# Fitting an antibody Fv to a charged face of a ribonuclease P protein

This site on the ribonuclease P protein component from Stomatobaculum posed a mixed chemical problem. Charged side chains on helices and loops lay alongside small nonpolar ones on strands, so a binder had to cover greasy surface while compensating any charges it buried. Nothing was tested at the bench: all structures and binding outcomes here were computed.

Target sequence: MRRFPSIKDNCEFRQIYESGGTRADRNLVLYLCFRPAGDSRIGISASKKIGNSVVRHRVTRVLREIFRLHRHAFTSPCDLIFVVRKDGAKQDYRTLEASFLKLCRAQGILEEARC

Starting Fv: VH: EVQLVQSGAEVKKPGESLKISCKGSGYNILDASIGWVRQMPGKGLEWMGMIYPSSSKTYYSEKFKVQVTISADKSISTAYLQWSSLKASDTAMYYCARIDYDLSNALDYWGQGTLVTVSS VL: DIVMTQTPLSLSVTPGQPASISCRSSQSDPDGFRAFFPHWYLQKPGQSPQLLIYELSDRASGVPDRFSGSGSGTDFTLKISRVEAEDVGVYYCMQTVERPYTFGQGTKVEIK

Backbone model:
């Protein structure tokens, strides 16, 4: 069973919040720090303010799956924290995927897609 | 319940030093940052700066950058605002507030304020 | 620095009537990737400020639904659908898009 890279240490989350570049839309806030080497890693913050545990677990799973599917297209290794906004907690997979990709492109870690 | 409790009112003379405190409870201080806000008598709110207690990294508004020092002691969940030499123009109410990363850095909880009066 | 400009600076309202406060930012996000979603605070007389609205339109815990935030681009609005006596105070918008964070000048709301 393959485990994708995730940010689990609270110390690492704090460092990314403190130093990371930020981009946001109505659904998500992205904090991003570039890594010198290694795999890109994801952290997800889904606070109690956005919904109950079922809502938070679902949106976390969706974002992890989107990361799993797209992380090999990243142009540079990076640590990403996605903070789920209240509107984002309600969105379907494709809407969250569009936000995810838009914010990553804005940070310069994804190439523009070809038609 | 998240609470921020500030030190009591201060009456000082120009040239004196002062360090006021803001103690957080009901949350892990390492999971948020603390901002300081000045309100001069009869005036609006001014963001002074902030600290990340986990790293002690600070950011200041340019207006306040050389006038105050922001610090924290994470072992007692306390942030500080400090002057080395007070001026009469420092007379104001000073608030601490928690900066919540999950709310796009909104100031979600505020201290009760510390009134600093510097007699001329 | 991003400047937040509130209008009006003072507002006198008959109880039960609506109120509207405007907040304008000096900078836009022309590609739409950065949030210009102000937070709104209410400072009641003699009290600390309290968070009212965050991220443009989301009400903080315990805030009545007569308060709503909206806007886009550089123009944002806080609305109170029916002003009550307890709504008296000074309302501030705030941006946290970039440091230094900045407040609007405040709008004092009074009851006639």
């Amino acid at each position: 069973m393959r485990r994708f890279p995730s940010i689990k240490d609270n110390c690492e989350f704090r460092q990314i919040y403190e130093s990371g570049g930020t981009r946001a839309d109505r659904n998500l806030v992205l904090y991003l720090c570039f890594r010198p080497a290694g795999d890109s890693r994801i952290g997800i913050s889904a606070s109690k303010k956005i919904g109950n545990s079922v809502v938070r677990h679902r949106v976390t799973r969706v974002l992890r799956e989107i990361f799993r599917l797209h992380r090999h297209a990243f142009t540079s290794p990076c640590d990403l924290i996605f903070v789920v906004r209240k509107d984002g907690a309600k969105q379907d997979y494709r809407t969250l995927e569009a936000s995810f990709l838009k914010l990553c492109r804005a940070q310069g870690i994804l190439e523009e897609a070809r038609c | 319940e998240v609470q921020l409790v500030q030190s009591g009112a201060e009456v000082k003379k120009p040239g004196e030093s002062l360090k006021i405190s803001c103690k957080g409870s009901g949350y892990n201080i390492l999971d948020a940052s603390i901002g300081w806000v000045r309100q001069m008598p009869g005036k609006g709110l001014e963001w002074m700066g902030m600290i990340y207690p986990s790293s002690s990294k600070t950011y200041y508004s340019e207006k306040f950058k050389v006038q105050v020092t922001i610090s924290a002691d994470k072992s007692i969940s306390t942030a500080y605002l400090q002057w080395s030499s007070l001026k009469a123009s420092d007379t104001a109410m000073y608030y601490c507030a928690r900066i919540d990363y999950d709310l796009s850095n909104a100031l979600d909880y505020w201290g009760q304020g510390t009134l600093v009066t510097v007699s001329s | 620095d991003i400047v937040m400009t509130q209008t009006p600076l003072s507002l006198s309202v008959t109880p039960g009537q609506p109120a509207s406060i405007s907040c304008r930012s000096s900078q836009s996000d022309p590609d739409g990737f950065r949030a210009f979603f102000p937070h709104w605070y209410l400072q009641k007389p003699g009290q600390s400020p309290q968070l009212l609205i965050y991220e443009l339109s989301d009400r903080a815990s315990g805030v009545p639904d007569r308060f709503s935030g909206s806007g886009s681009g550089t123009d944002f609005t806080l609305k109170i659908s029916r002003v009550e006596a307890e709504d008296v105070g000074v309302y501030y918008c705030m941006q946290t898009v970039e440091r230094p964070y900045t407040f609007g000048q405040g709008t004092k709301v009074e009851i006639k």

Residues are numbered sequentially along each chain. Initially, heavy-chain loops met target R14, Y17, E18, S45, K49 and V83, while light-chain loops reached target R23, A24, R85, K102 and A106. Each variant was compared with the parent, the best design up to that point.

## Light-chain F33G/R34I

In CDR-L1, F33 lay against target R23, K102 and A106 and shared a backbone hydrogen bond with A24; its neighbour R34 grazed target R23 and A24. Carrying F33G/R34I, the binder was predicted to attach less firmly. No reliable pose emerged, but glycine probably cost packing and loosened the loop.

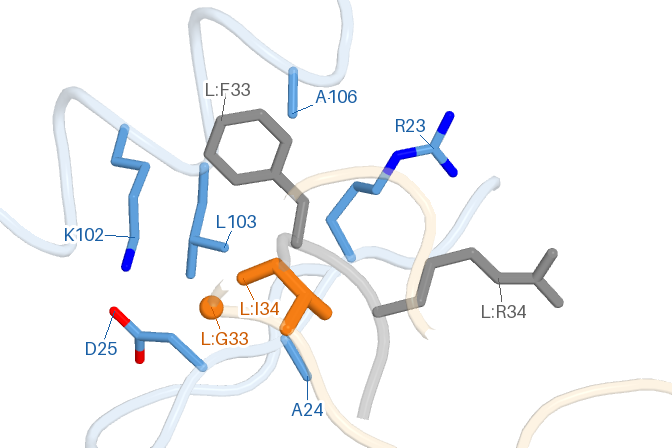
Light-chain F33G/R34I laid onto the parent's pose near target R23, A24, K102 and A106, with old side chains gray, new ones orange and target residues blue. In every panel, a dashed line is a polar contact in that particular model; the text follows the consensus of the predictions, so the two can differ.

## Heavy-chain L30T and light-chain P30E/F33R/D58S

Heavy-chain L30 contacted target R14. Light-chain P30 had no steady partner, F33 covered the patch around target R23, and light-chain D58 brushed target K86. The modelled hold became much looser, with no dependable geometry. An arginine beside target R23 and K102 may have been repelled, though any of the mutations could have contributed.

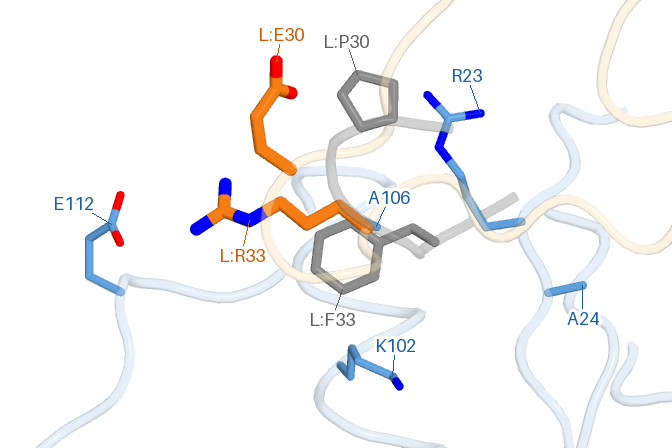
Light-chain P30E/F33R with target R23, A24, K102, A106 and E112.

## Heavy-chain N105R and light-chain R99Y

Heavy-chain N105 just reached target Y31, and light-chain R99 just reached target E18. Predicted engagement by this variant waned. It could not be placed with confidence, and such marginal starting contacts did not explain the loss.

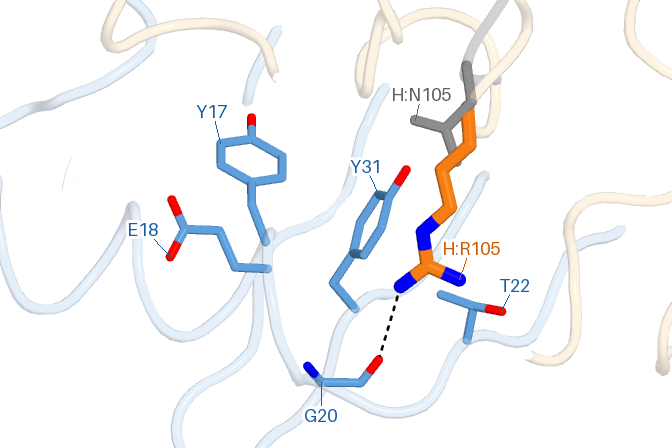
Heavy-chain N105R with target Y17, E18 and Y31.

## Heavy-chain D31S/S55R/Y101H/N105H

D31 formed a salt bridge with target R14, S55 hydrogen-bonded to target E18, Y101 rested on target Y17, and N105 skimmed target Y31. With these mutations, the binder was expected to attach far less firmly. Its pose was uncertain; disturbing several contacts along one target helix was a plausible cause.

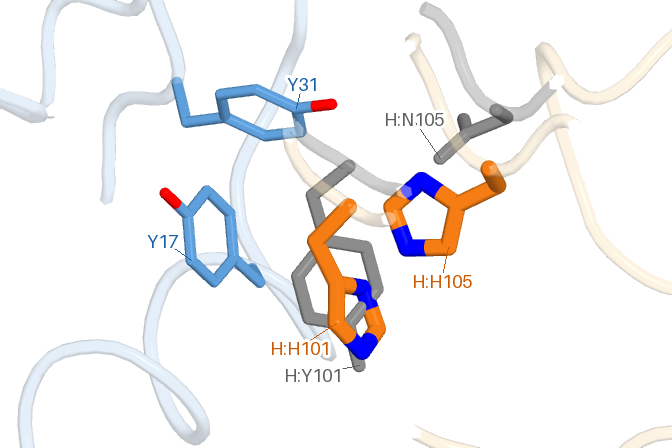
Heavy-chain Y101H/N105H with target Y17 and Y31.

## Heavy-chain D102Y and light-chain V97S

In CDR-H3, D102 hydrogen-bonded to target S45 and sat against V83, whereas light-chain V97 made no lasting contact. The computed effect was a much looser hold, without a settled pose. Tyrosine may have been too bulky for a spot that accommodated a short carboxylate.

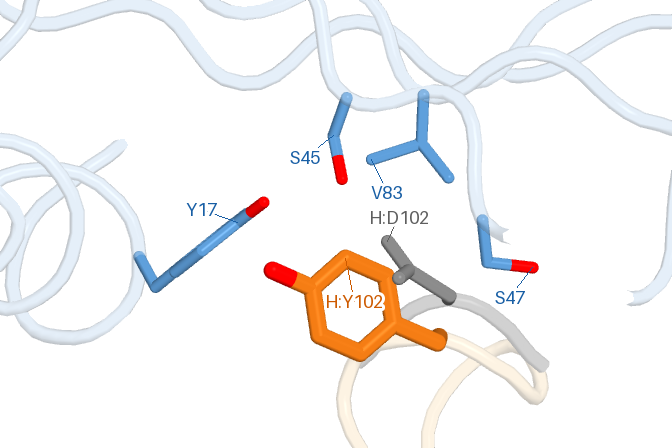
Heavy-chain D102Y with target Y17, S45, S47 and V83.

## Heavy-chain I99S and light-chain F36Y

Neither I99 in CDR-H3 nor F36 in CDR-L1 touched the target consistently. Modelled engagement intensified, and this variant became the parent.

Light-chain Y36 now packed against target A24 and D25, while heavy-chain S99 still had no steady partner. Elsewhere, heavy-chain Y101 gained a backbone hydrogen bond to target Y31, and light-chain D58 a salt bridge with target R85. The added hydroxyl may have suited the ring to this partly polar strand, although an indirect effect of the serine remained possible.

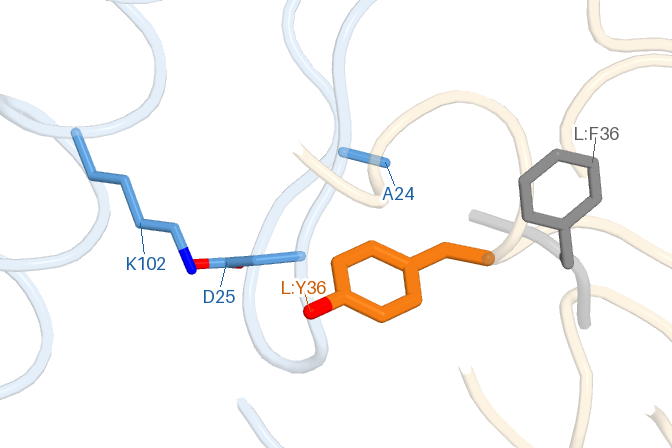
Light-chain F36Y with target A24, D25 and K102.

## Heavy-chain Y52W and light-chain F33P

Heavy-chain Y52 leaned on target E18, and light-chain F33 on target R23, K102, L103 and A106. Carrying both mutations, the binder was predicted to attach far less firmly. No trustworthy complex formed. Proline may have distorted CDR-L1, or tryptophan crowded CDR-H2.

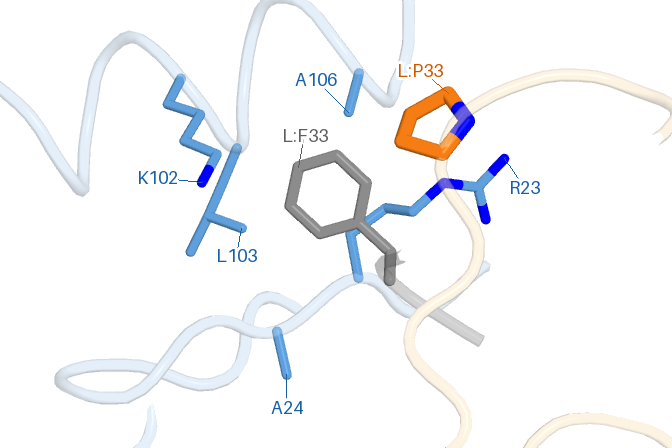
Light-chain F33P laid onto the parent's pose, with target R23, A24, K102, L103 and A106.

## Heavy-chain Y52K and light-chain F37V

These mutations replaced the heavy-chain ring against target E18 and the light-chain ring over target A24 and V29. The predicted hold was much looser, and the pose unresolved. Valine probably fell short of those small nonpolar residues, and any attraction between lysine and target E18 apparently did not compensate.

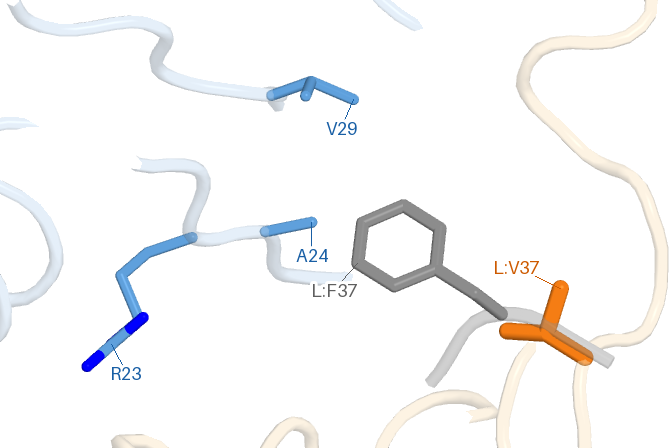
Light-chain F37V with target R23, A24 and V29.

## Heavy-chain Y101W and light-chain D58S

Heavy-chain Y101 contacted target Y17 and Y31, while light-chain D58 paired with target R85. Computed engagement waned sharply.

W101 kept its packing against target Y17 but lost the backbone bond to Y31, and neighbouring heavy-chain D102 came off target V83. Light-chain S58 merely brushed target K86, leaving the salt bridge broken. Both a displaced CDR-H3 and the missing charge could have mattered.

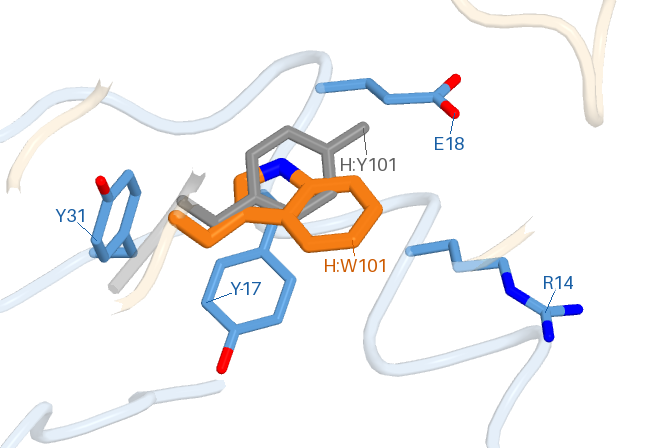
Heavy-chain Y101W with target R14, Y17, E18 and Y31.

## Light-chain Y36H/R99M

In the parent, Y36 covered target A24 and D25, and R99 hydrogen-bonded to the backbone of target E18. With Y36H/R99M, the binder was expected to attach far less firmly. Its placement was unclear, but methionine could not donate that bond, and histidine presumably offered less packing surface.

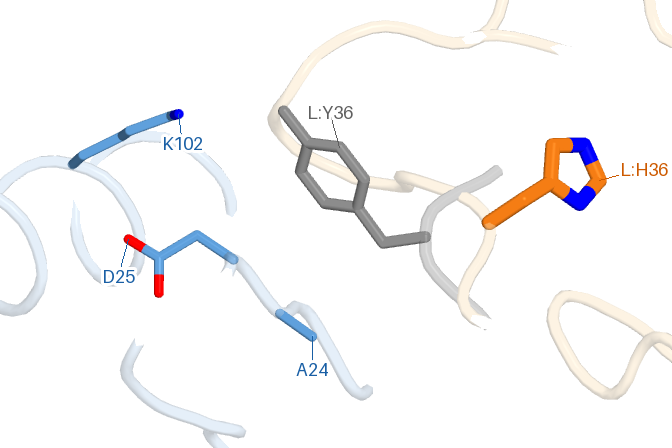
Light-chain Y36H with target A24, D25 and K102.

## Heavy-chain S54Y/Y59R

Both CDR-H2 residues faced target E18, S54 through a hydrogen bond and Y59 only glancingly. The modelled hold loosened greatly, leaving no reliable pose. Tyrosine probably could not put its hydroxyl where the compact serine had met the carboxylate.

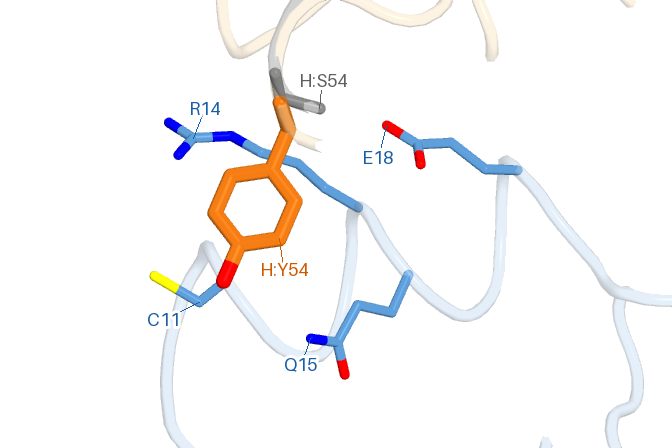
Heavy-chain S54Y with target C11, R14, Q15 and E18.

## Heavy-chain D31G/S104T

D31 paired with target R14, and S104 lightly touched target V29 and Y31. Predicted engagement fell steeply, and the geometry was uncertain. Removing the salt bridge was a likely cause, though threonine's extra methyl may also have crowded the strand.

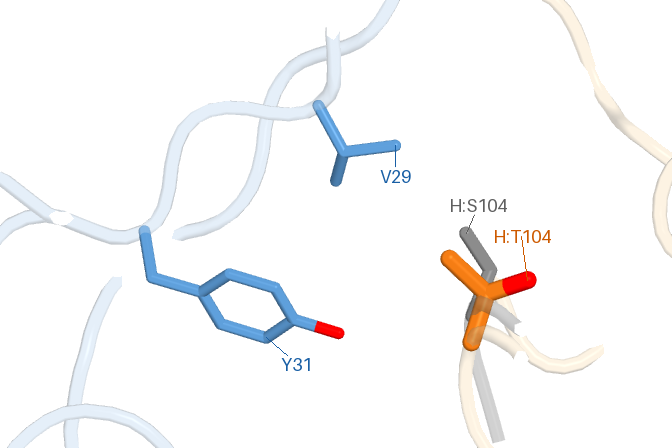
Heavy-chain S104T with target V29 and Y31.

## Heavy-chain D100H/N105W and light-chain F33N/V97K

Heavy-chain D100, originally paired with target K49, had no steady contact in this parent, nor did light-chain V97. Heavy-chain N105 grazed target Y31, and light-chain F33 lay against target R23, K102, L103 and A106. Carrying these mutations, the binder was predicted to attach far more firmly, and it became the parent.

Heavy-chain W105 packed against target Y17 and hydrogen-bonded to Y31. Heavy-chain D102 traded target S45 and V83 for a hydrogen bond to S47, plus packing and a salt bridge with K49. Heavy-chain H100 and light-chain K97 found no steady partners, and light-chain N33 kept only faint contacts. The indole, offering both a broad face and a donor, was the most plausible contributor, but was never tested alone. Evidently the light-chain F33 ring was not indispensable.

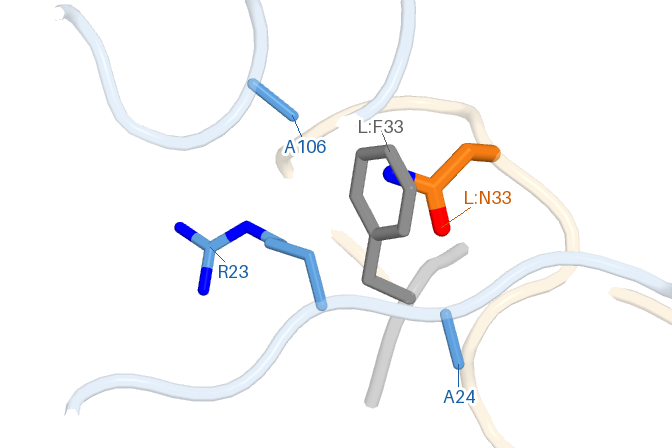
Light-chain F33N with target R23, A24 and A106, the old binder laid onto the new pose.

## Light-chain N33F/P38L

N33 skimmed target R23, A24 and A106, while P38, further along CDR-L1, lacked a stable contact. The computed hold tightened, and both mutations were carried forward.

The restored F33 packed against target R23, K102, L103 and A106 and made the backbone bond with A24. Light-chain Y36 gained packing against target D25, R26 and R85. The returning ring probably helped; light-chain L38 made no steady contact but may have let the loop settle differently.

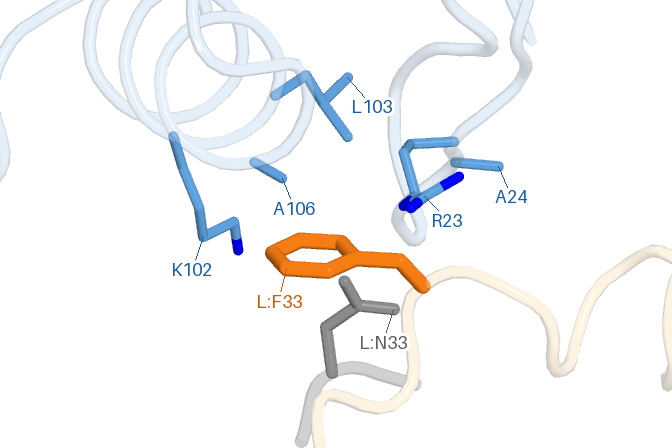
Light-chain N33F with target R23, A24, K102, L103 and A106, the old binder laid onto the new pose.

## Heavy-chain L30D/Y101P and light-chain F33N/Y101F

Heavy-chain L30 held target R14 through packing and a backbone hydrogen bond, and heavy-chain Y101 lay against target Y17 and V83. Light-chain F33 occupied its patch around target R23, while light-chain Y101 had no regular partner. Modelled engagement waned greatly.

Heavy-chain D30 only grazed target N10 and R14, and heavy-chain P101 retained target Y17 alone. Light-chain N33 touched target R23 and bonded to the backbone of T22 and A24. Although heavy-chain D102 gained contacts with target S45 and S47, heavy-chain D31, S54 and S55 lost their bonds to target R14 and E18. Releasing that helix probably outweighed the gains.

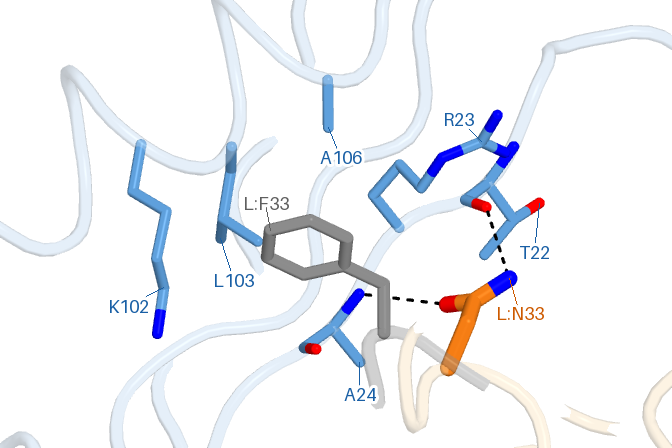
Light-chain F33N with target T22, R23, A24, K102, L103 and A106.

## The resulting design and what the target wanted

The best design was the light-chain N33F/P38L variant, predicted to bind far better than the start, with a confidently modelled interface. Overall it carried heavy-chain I99S/D100H/N105W and light-chain F36Y/P38L/V97K.

Final Fv: VH: EVQLVQSGAEVKKPGESLKISCKGSGYNILDASIGWVRQMPGKGLEWMGMIYPSSSKTYYSEKFKVQVTISADKSISTAYLQWSSLKASDTAMYYCARSHYDLSWALDYWGQGTLVTVSS VL: DIVMTQTPLSLSVTPGQPASISCRSSQSDPDGFRAYFLHWYLQKPGQSPQLLIYELSDRASGVPDRFSGSGSGTDFTLKISRVEAEDVGVYYCMQTKERPYTFGQGTKVEIK

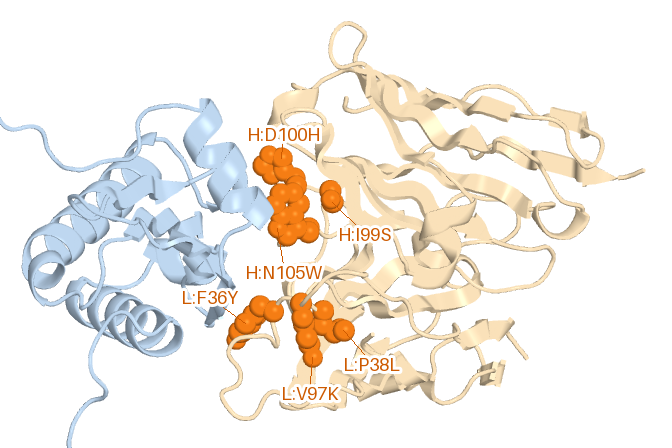
The final complex, with the target pale blue, the binder pale orange and side chains that differ from the start as orange spheres.

The predictions favored aromatic side chains over the target's strands and adjoining helices. Heavy-chain Y101 and W105 both met target Y17, with the tryptophan also bonding to target Y31. Light-chain F33, Y36 and F37 covered target R23 to R26 and V29, with the first ring also reaching target K102, L103 and A106.

Around these rings, they favored acids facing basic residues: heavy-chain D31 at target R14, heavy-chain D102 at target K49, and light-chain E55 and D58 at target R85. Heavy-chain L30 added packing against target R14. Target E18 was served by the small hydroxyl side chains of heavy-chain S54 and S55, the ring of heavy-chain Y52, and light-chain R99 bonding to its backbone.

The changes to avoid appeared to be removing those paired acids, enlarging heavy-chain S54, Y101 or D102, shrinking light-chain Y36 or F37, and putting glycine, proline or arginine at light-chain position 33. Because every variant combined mutations, each of these preferences remained an inference.